# Side-chain swaps in a minibinder for a plant phospholipase C X domain protein

A tryptophan on a strand of the target marks the site considered here, where a 90-residue minibinder is modelled against a phosphatidylinositol-specific phospholipase C X domain-containing protein from Pentapetalae. All structures and binding effects described below are computed, and none is an experimental result.

Target sequence: MGSLFSKQFERRKNIKAEKKTLCDLNENCGESYPGSDYRPADRKNWMAGLGVDKVYINKIVWPGTHDSATNKIGIPFITRPFAQCQSLSVYQQLVKGTRVLDIRVNENRRVCHGVLTTYGIDVVIGDINKFLWETQSEVIILEIRTEFGHQDPPEFEKYLEEQLGEYLIHQDEHVFGKTIAELLPKRIICVWKPNKSPRPQSGSPFWNAGHLKDNWIQGFK

Starting binder: MDDPREVDLDRDSFFLRVFDADAREIVEAAAELLRRLARRRGLRLRFFTIDDPGSISIVITADDPEALNPDSDVFLPLIDALIAATRRAI

Here is the predicted structure of the unmutated complex.
């Protein structure tokens, strides 16, 4: 009996010591690996916080979300659990530091996932414009595709240019080697991925997947 | 990747991407921060590296789909880790 209690006490003591060791490792890991001690002061403006004349587009580690505008997709408690990929609005994701948005649309310019739809892309654009108006130098990659099984929205590039044109960074391979400061006041790399419409040509206001050399959706089979 | 055809990349994923094929050190630094974060939080995250011409991406999925929800207490540390990796790269 006493030996059993002594063993139980030693086990608890060892577990506590192990947890302290793991806690100490976590607290001290910052000294052992790059960047572990950095916390951004303002995630809404984190690119500005790094110094826009120092931030090259190809050196950014771009944080992104898939199906970024699905926060209100489907029918609550029925289809939403199967189709919603994000709980936050596009605006809220941007404020929290997301800089790559992945939007799927149907022929009516509504955000969708499969056969399920939600609000029009005008809500996404409104959120983007609000964020850009409230910030000075944050850059966004906006990836828009037509959902599988849907037709491309008619005249969609014209629509996007009318809505975002003042911000669009035109396709140019040299953009990857530029700083944010060199791109301002342009702030959106818009990638348009149609199903059947012609892909954006080089030099246009829009990028295609080949311009970003982005094969991960198609090549990750 | 334990089971690549079982991954639904259209749901509950977060990713990082660097548009520089020579950016492996940057991507490795970011991945190390993310792996330590996952270990510290006891999270079961899966990491899929996609190495394209001119870019490197890491797609992150979770066995628990709510773990990567932007409301979760994991999302902001993920963002912070990527910002820290950018800061080191510049």
């Amino acid at each position: 009996m006493g030996s059993l209690f002594s063993k139980q006490f030693e086990r608890r003591k060892n577990i506590k010591a192990e947890k302290k060791t793991l806690c100490d490792l976590n607290e001290n890991c910052g000294e052992s690996y790059p960047g572990s001690d950095y916390r951004p002061a303002d995630r809404k403006n984190w690119m500005a916080g790094l110094g826009v004349d120092k931030v090259y587009i190809n050196k950014i580690v771009w944080p992104g979300t898939h199906d970024s505008a699905t926060n209100k997709i489907g029918i609550p408690f029925i289809t939403r659990p199967f189709a919603q990929c994000q709980s936050l609005s596009v605006y809220q994701q941007l404020v929290k530091g997301t800089r790559v948005l992945d939007i799927r649309v149907n022929e009516n310019r509504r955000v969708c996932h499969g056969v399920l739809t939600t609000y029009g892309i005008d809500v996404v654009i409104g959120d983007i414009n609000k964020f850009l108006w409230e910030t000075q130098s944050e850059v966004i990659i906006l990836e828009i595709r037509t959902e599988f099984g849907h037709q491309d929205p008619p005249e969609f590039e014209k629509y996007l240019e009318e809505q975002l044109g003042e911000y669009l960074i035109h396709q140019d391979e040299h953009v990857f080697g530029k700083t944010i400061a060199e791109l301002l006041p342009k702030r959106i790399i818009c990638v348009w991925k149609p199903n059947k419409s012609p892909r954006p040509q080089s030099g246009s206001p829009f990028w295609n997947a080949g311009h970003l050399k982005d094969n991960w959706i198609q090549g990750f089979k | 990747m334990d089971d690549p055809r079982e991954v639904d990349l259209d749901r509950d994923s977060f990713f990082l991407r660097v548009f520089d094929a020579d950016a492996r050190e940057i991507v490795e630094a970011a991945a190390e921060l993310l792996r330590r974060l996952a270990r510290r939080r006891g999270l079961r995250l899966r990491f899929f590296t996609i190495d394209d011409p001119g870019s490197i991406s890491i797609v992150i999925t979770a066995d628990d789909p709510e773990a990567l929800n932007p409301d979760s207490d994991v999302f902001l540390p993920l963002i912070d880790a990527l910002i820290a990796a950018t800061r080191r790269a510049i």

That tryptophan is W62. The binder's first strand pairs with the target backbone there and at G64, while its second helix lies across target Y38, P40, W46 and L50. Each variant is made from the baseline, the best design so far, and compared with it.

## 1. R36I and I83Y

R36, in the binder's first helix, rests against target Y33, and I83, in the second, against target Y38, P40 and W46. Swapping both gives a poorer predicted binder, so the baseline stands. The binder moves: I36 meets target L22, and Y83 adds target R39 and L50, but neighbouring contacts with target P40 and G35 disappear. The bulkier tyrosine may displace its helix, although R36I could also be responsible.

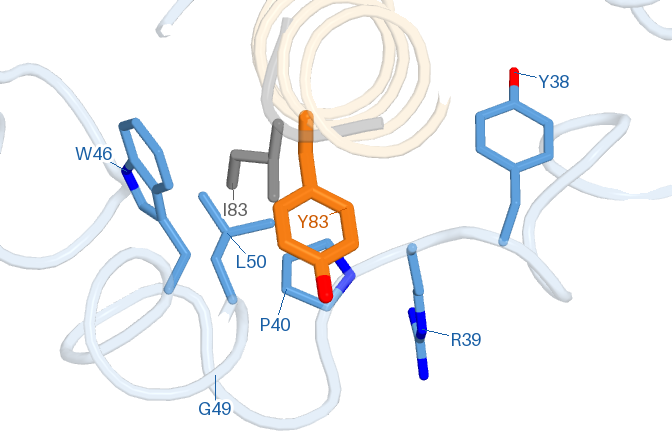
I83Y beside target Y38, P40, W46 and L50, with the old side chain gray, the new one orange and target residues blue. The close-ups each come from a single predicted structure, whose polar contacts are dashed; some don't hold up in repeat predictions, and the text doesn't count them.

## 2. D12V and F19Y

Binder loop residue D12 only grazes target Q84 and C85, while F19, just past the first strand, sits among target W62, I141 and F176. Predicted affinity increases, and both swaps enter the baseline. V12 leans on target H66. Y19 keeps the phenylalanine's partners, reaches target L212 and hydrogen-bonds to target E143. Tyrosine plausibly suits a hydrophobic pocket with a carboxylate at its edge, but the two swaps' contributions cannot be separated.

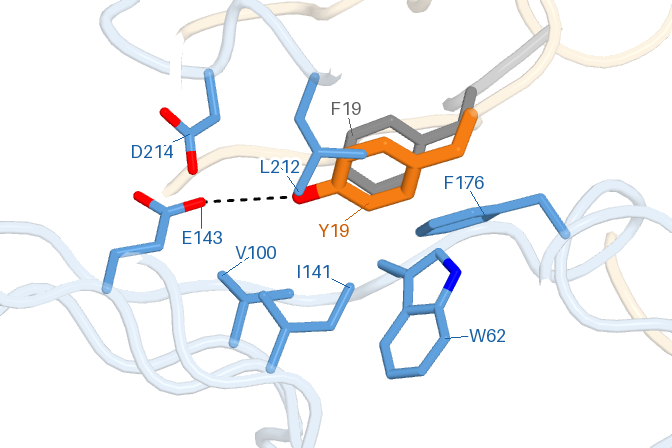
F19Y among target W62, I141, E143, F176 and L212.

## 3. L43N

Binder L43 lies in a loop and touches target E18. The asparagine variant is predicted to bind more weakly and is set aside. N43 finds no lasting partner, and the binder repositions. The leucine's nonpolar surface may help seat this loop, even at the edge of the interface.

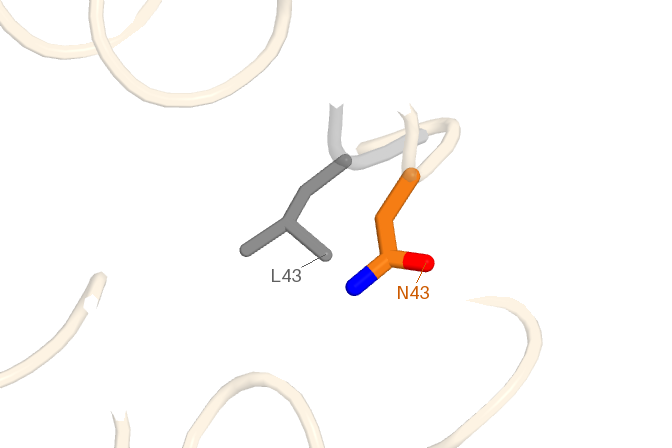
L43N, with no target residue near enough to be drawn.

## 4. D8M

D8, in a loop ahead of the binder's first strand, has no consistent target contact. Methionine leaves predicted affinity essentially unchanged and is not kept. M8 also stays clear of the target, which probably explains why removing the charge matters little, despite some movement of the binder.

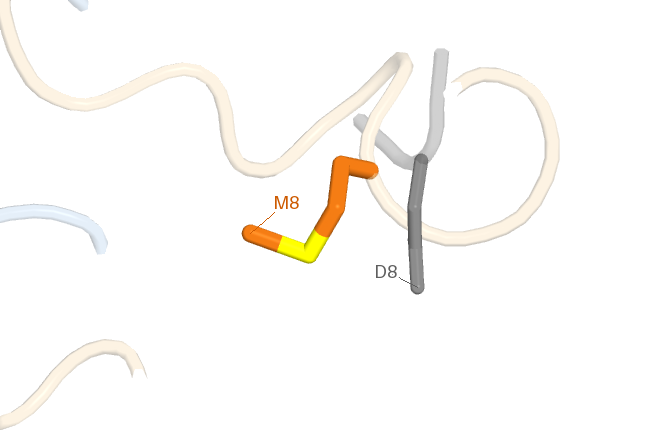
D8M, with no target residue within drawing range.

## 5. R40T and R87F

R40, in the binder's first helix, brushes target L25 and C29, and R87, in the second, lies along target Y38 and L50. The pair is predicted to impair binding and is dropped. T40 has no stable contact, and F87 retains L50 but loses Y38. As the binder shifts, its L82 also leaves target V61. A rigid ring may follow this surface less well than arginine's flexible chain, though R40T may contribute.

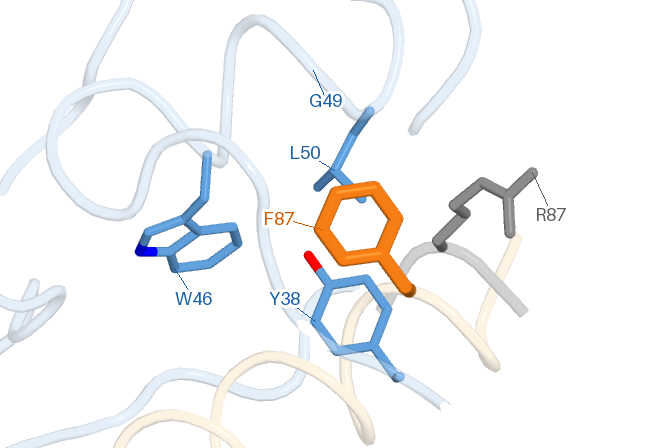
R87F near target Y38, W46 and L50.

## 6. Y19H and A89P

Binder Y19 occupies the target pocket lined by W62, I141, F176 and L212 and bonds to E143 there. A89, at the end of the binder's second helix, skims target K59. This variant is a much poorer predicted binder and is discarded. H19 loses target I141 and E143, bonding instead to the L212 backbone, and P89 has no regular partner. Binder A85, T86 and I90 each lose contact with a hydrophobic target residue. Histidine may fill the pocket poorly, proline may distort the helix end, or both.

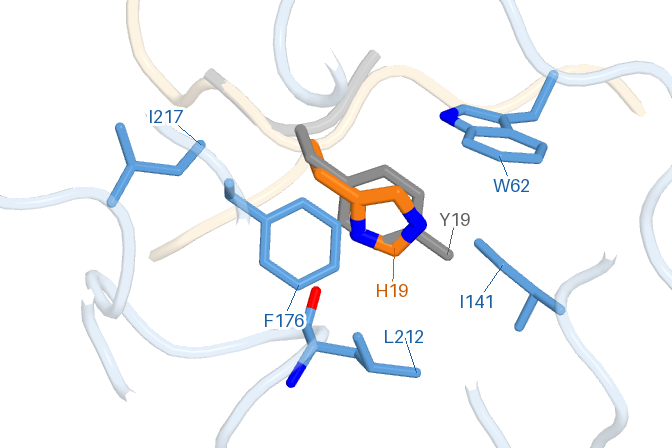
Y19H with target W62, I141, F176 and L212.

## 7. D63V

Binder D63 is a loop residue without a persistent target partner. With valine, predicted binding is about the same, and the baseline is retained. V63 makes no lasting contact either, so its added hydrophobic surface apparently goes unused.

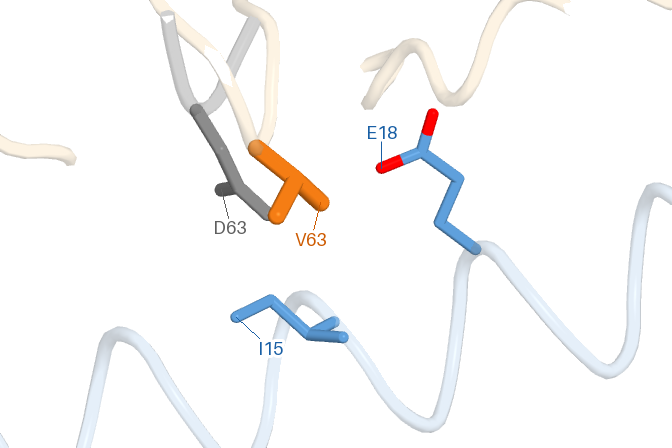
D63V with target I15 and E18.

## 8. Y19L and F48S

These swaps replace binder Y19, in the target's W62 pocket, and F48, a second-strand residue with no stable target contact. Predicted affinity decreases sharply, and neither is carried forward. The binder shifts, and L19 touches only target V100, having lost all the tyrosine's partners. S48 stays off the target. Leucine lacks both ring and hydroxyl, a likely handicap, but removing F48 could also weaken the binder's own fold.

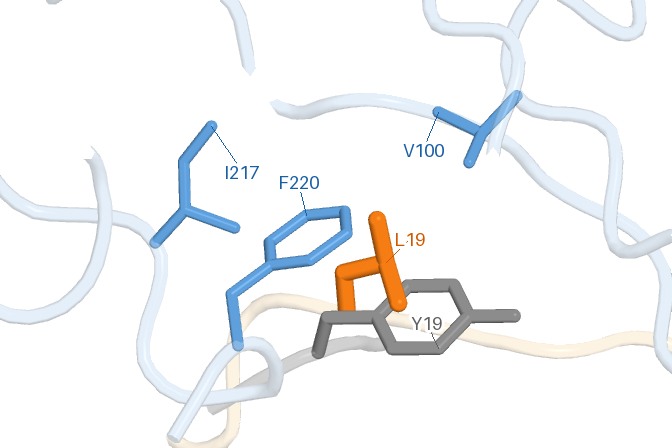
Y19L with target V100, I217 and F220.

## 9. P70K

P70, in the loop before the binder's second helix, rests on target L88. Lysine is predicted to weaken binding and is not adopted. K70 merely grazes target S87, and in the altered pose binder N69 loses its hydrogen bond to that serine. Proline probably offers both a compact nonpolar contact and a restraint on loop shape.

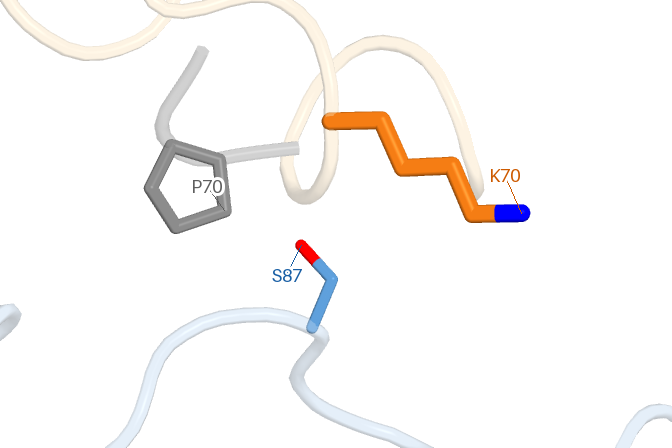
P70K next to target S87.

## 10. F15Q and D63M

F15, in the binder's first strand, pairs its backbone with target G64 and lays its ring over target G64, T65 and V100. Binder D63 has no regular partner. Together the swaps are predicted to impair binding severely, and the baseline stays. Q15 preserves the backbone bond but loses the ring's contacts, while M63 engages nothing consistently. Since valine at 63 is neutral, F15Q is the likelier cause, suggesting that strand pairing needs nonpolar packing alongside it.

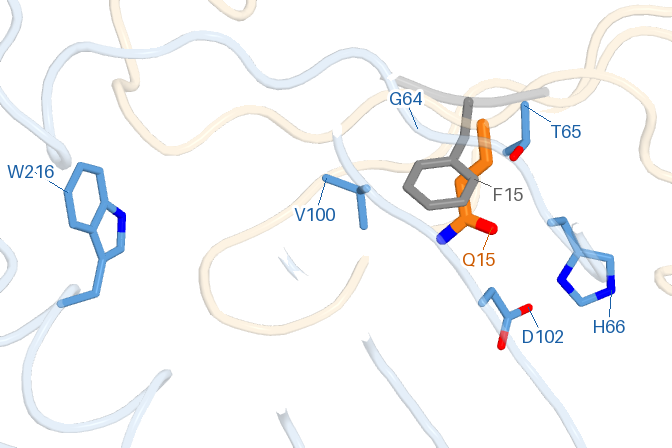
F15Q with target G64, T65, H66 and V100.

## 11. Y19W and I83L

Binder Y19 sits in the target's W62 pocket, bonded to E143, and binder I83 meets target Y38, P40 and W46. The variant is predicted to bind far more weakly and is set aside. W19 keeps the hydrophobic partners and adds target V100, but loses the E143 bond. L83 touches the same residues as isoleucine, yet binder A85 and R87 part from target V61 and L50. The larger ring may push the binder out of position, although leucine's different shape could also matter.

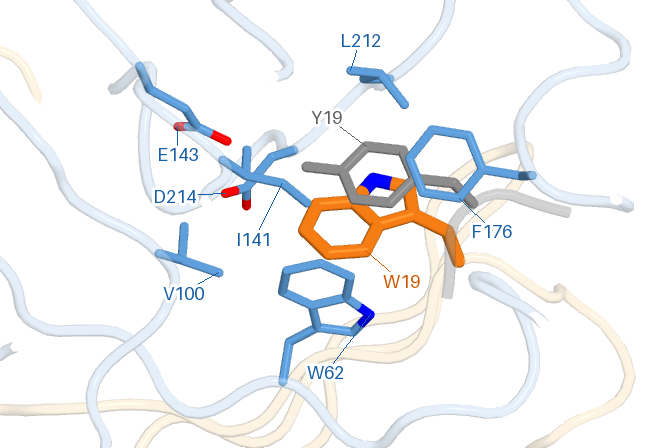
Y19W among target W62, V100, I141, E143 and F176.

## 12. S13E and R36H

Binder loop residue S13 hydrogen-bonds through its backbone to target H66 and Q86, and binder R36 touches target Y33. Predicted affinity hardly changes, and the swaps are not kept. The pose adjusts and H36 loses its contact, while E13 preserves the serine's bonds. Those bonds use the main chain, which probably explains the tolerance at 13.

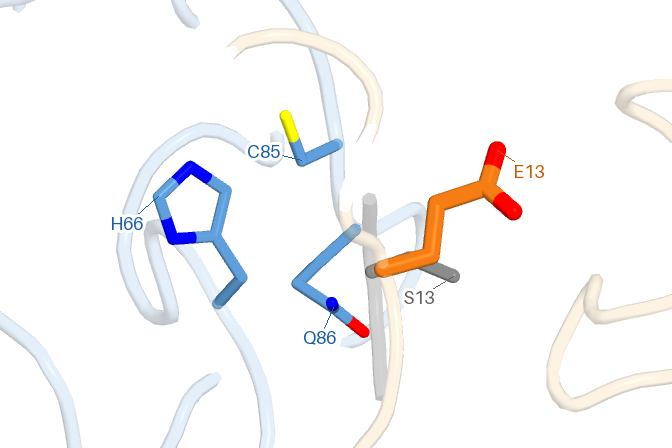
S13E beside target H66, C85 and Q86.

## 13. L33R

L33, in the binder's first helix, lies against target Y33. The arginine variant is predicted to bind more tightly and becomes the baseline. R33 hydrogen-bonds to the backbone of target G35. Elsewhere, binder P70 gains a backbone bond to target K96, Y19 loses target L212, and binder D52 comes close to target D214. A long hydrogen-bond donor seems to suit the target loop around G35 better than leucine does.

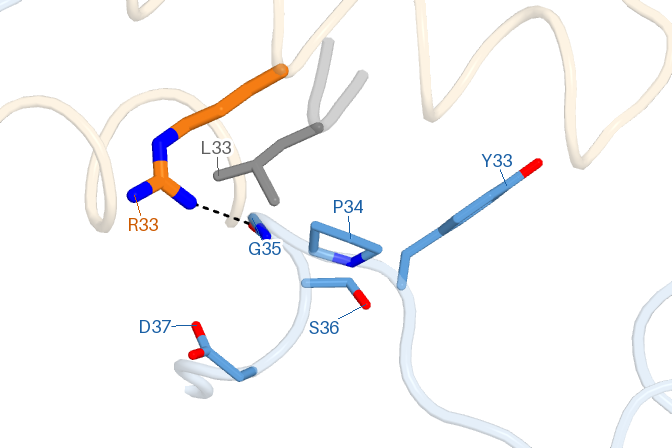
L33R beside target Y33, P34, G35, S36 and D37.

## 14. D52G

D52, in the binder's second strand, bonds to the backbone of target N215 and W216 but lies against the likewise negative target D214. Glycine gives a comparable predicted binder and is not carried forward. G52 only brushes target K213, and binder Y19 regains target L212. Relief of charge repulsion may offset the lost hydrogen bonds.

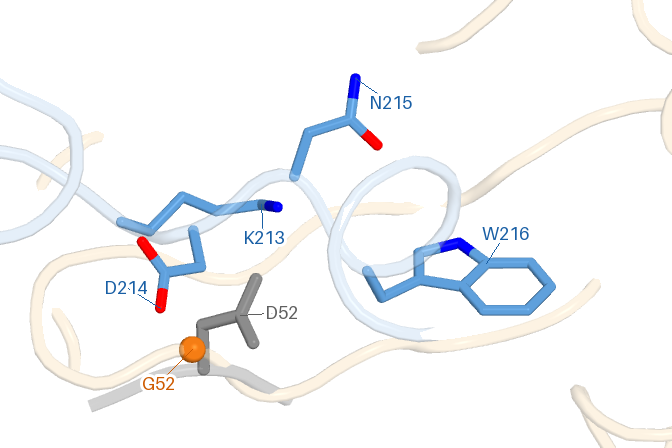
D52G with target K213, D214, N215 and W216.

## 15. A89R

Binder A89, at the end of the second helix, makes only glancing contact with target K59. With arginine, predicted affinity decreases, so alanine stays. The binder shifts, and R89 bonds to the backbone of target N58 and K59 while placing its positive charge near that lysine's. Repulsion or crowding may outweigh the new bonds.

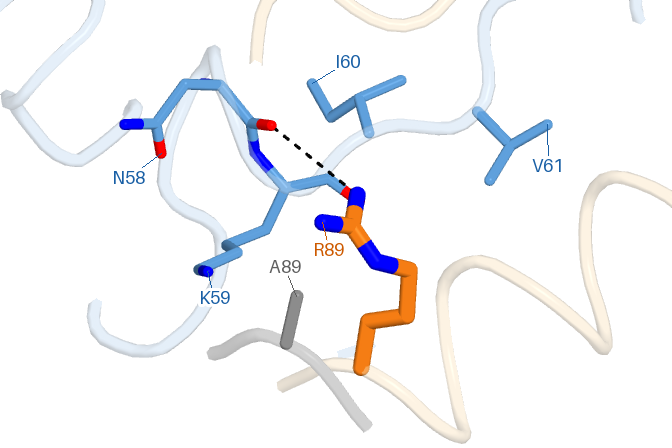
A89R beside target N58, K59, I60 and V61.

## 16. N69S

Binder loop residue N69 touches target S87. Serine has no clear effect on predicted binding, and the baseline holds. S69 makes no steady contact, and binder L9 loses a backbone bond to target H66. Both interactions appear dispensable here.

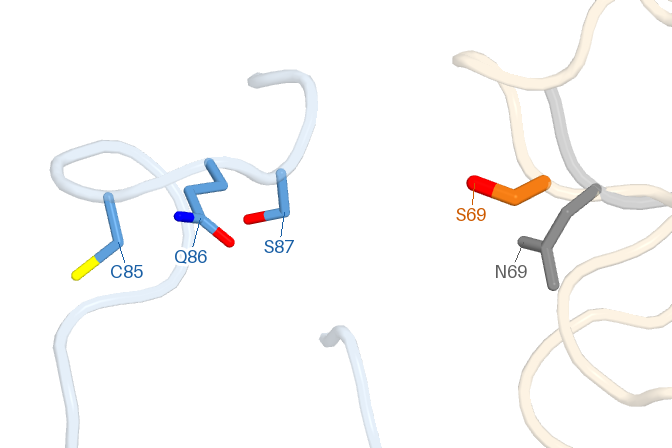
N69S near target C85, Q86 and S87.

## 17. I79V

I79, in the binder's second helix, contacts target P63 and G97. The valine variant is predicted to bind about as well and is not adopted. The binder moves, and V79 keeps G97 but loses P63. A smaller branched side chain seems sufficient, perhaps because binder F14 and L82 also cover that proline in the baseline.

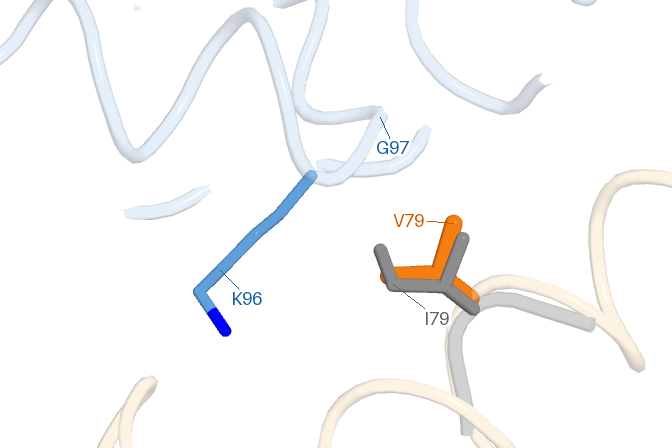
I79V with target K96 and G97.

## What the target favors

The best design is variant 13, which carries D12V, F19Y and L33R. It is a much better predicted binder than the starting design, and its modelled interface is confident.

Final binder: MDDPREVDLDRVSFFLRVYDADAREIVEAAAERLRRLARRRGLRLRFFTIDDPGSISIVITADDPEALNPDSDVFLPLIDALIAATRRAI

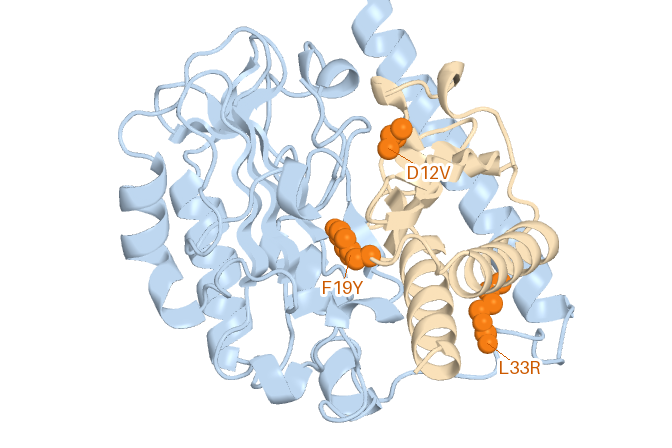
The final complex, with the target pale blue, the binder pale orange and side chains that differ from the start shown as orange spheres.

The predictions favor a binder that pairs its backbone with target W62, G64 and H66 through positions 17, 15 and 13. Around that pairing, the best model places a phenylalanine at 15 over target T65 and V100, an arginine at 17 in a salt bridge with target E143, and a valine at 12 against target H66. Tyrosine is preferred at 19, where it fits among target W62, I141 and F176 and bonds to E143. Variants with histidine, leucine or tryptophan there all fare much worse, though each carries a second swap.

The binder's second helix covers the target's hydrophobic surface with L82, I83, T86 and R87, and with isoleucine or valine at 79. At the margins, the predictions favor arginine at binder position 33 for the target G35 backbone, proline at 70 for target L88, leucine at 43, and a small residue at 89. They argue against a positive charge beside target K59 and, less directly, against a polar residue at 15 or a different side chain at 83. Hydrophobic swaps at binder positions 8 and 63, which stay clear of the target, bring no predicted gain.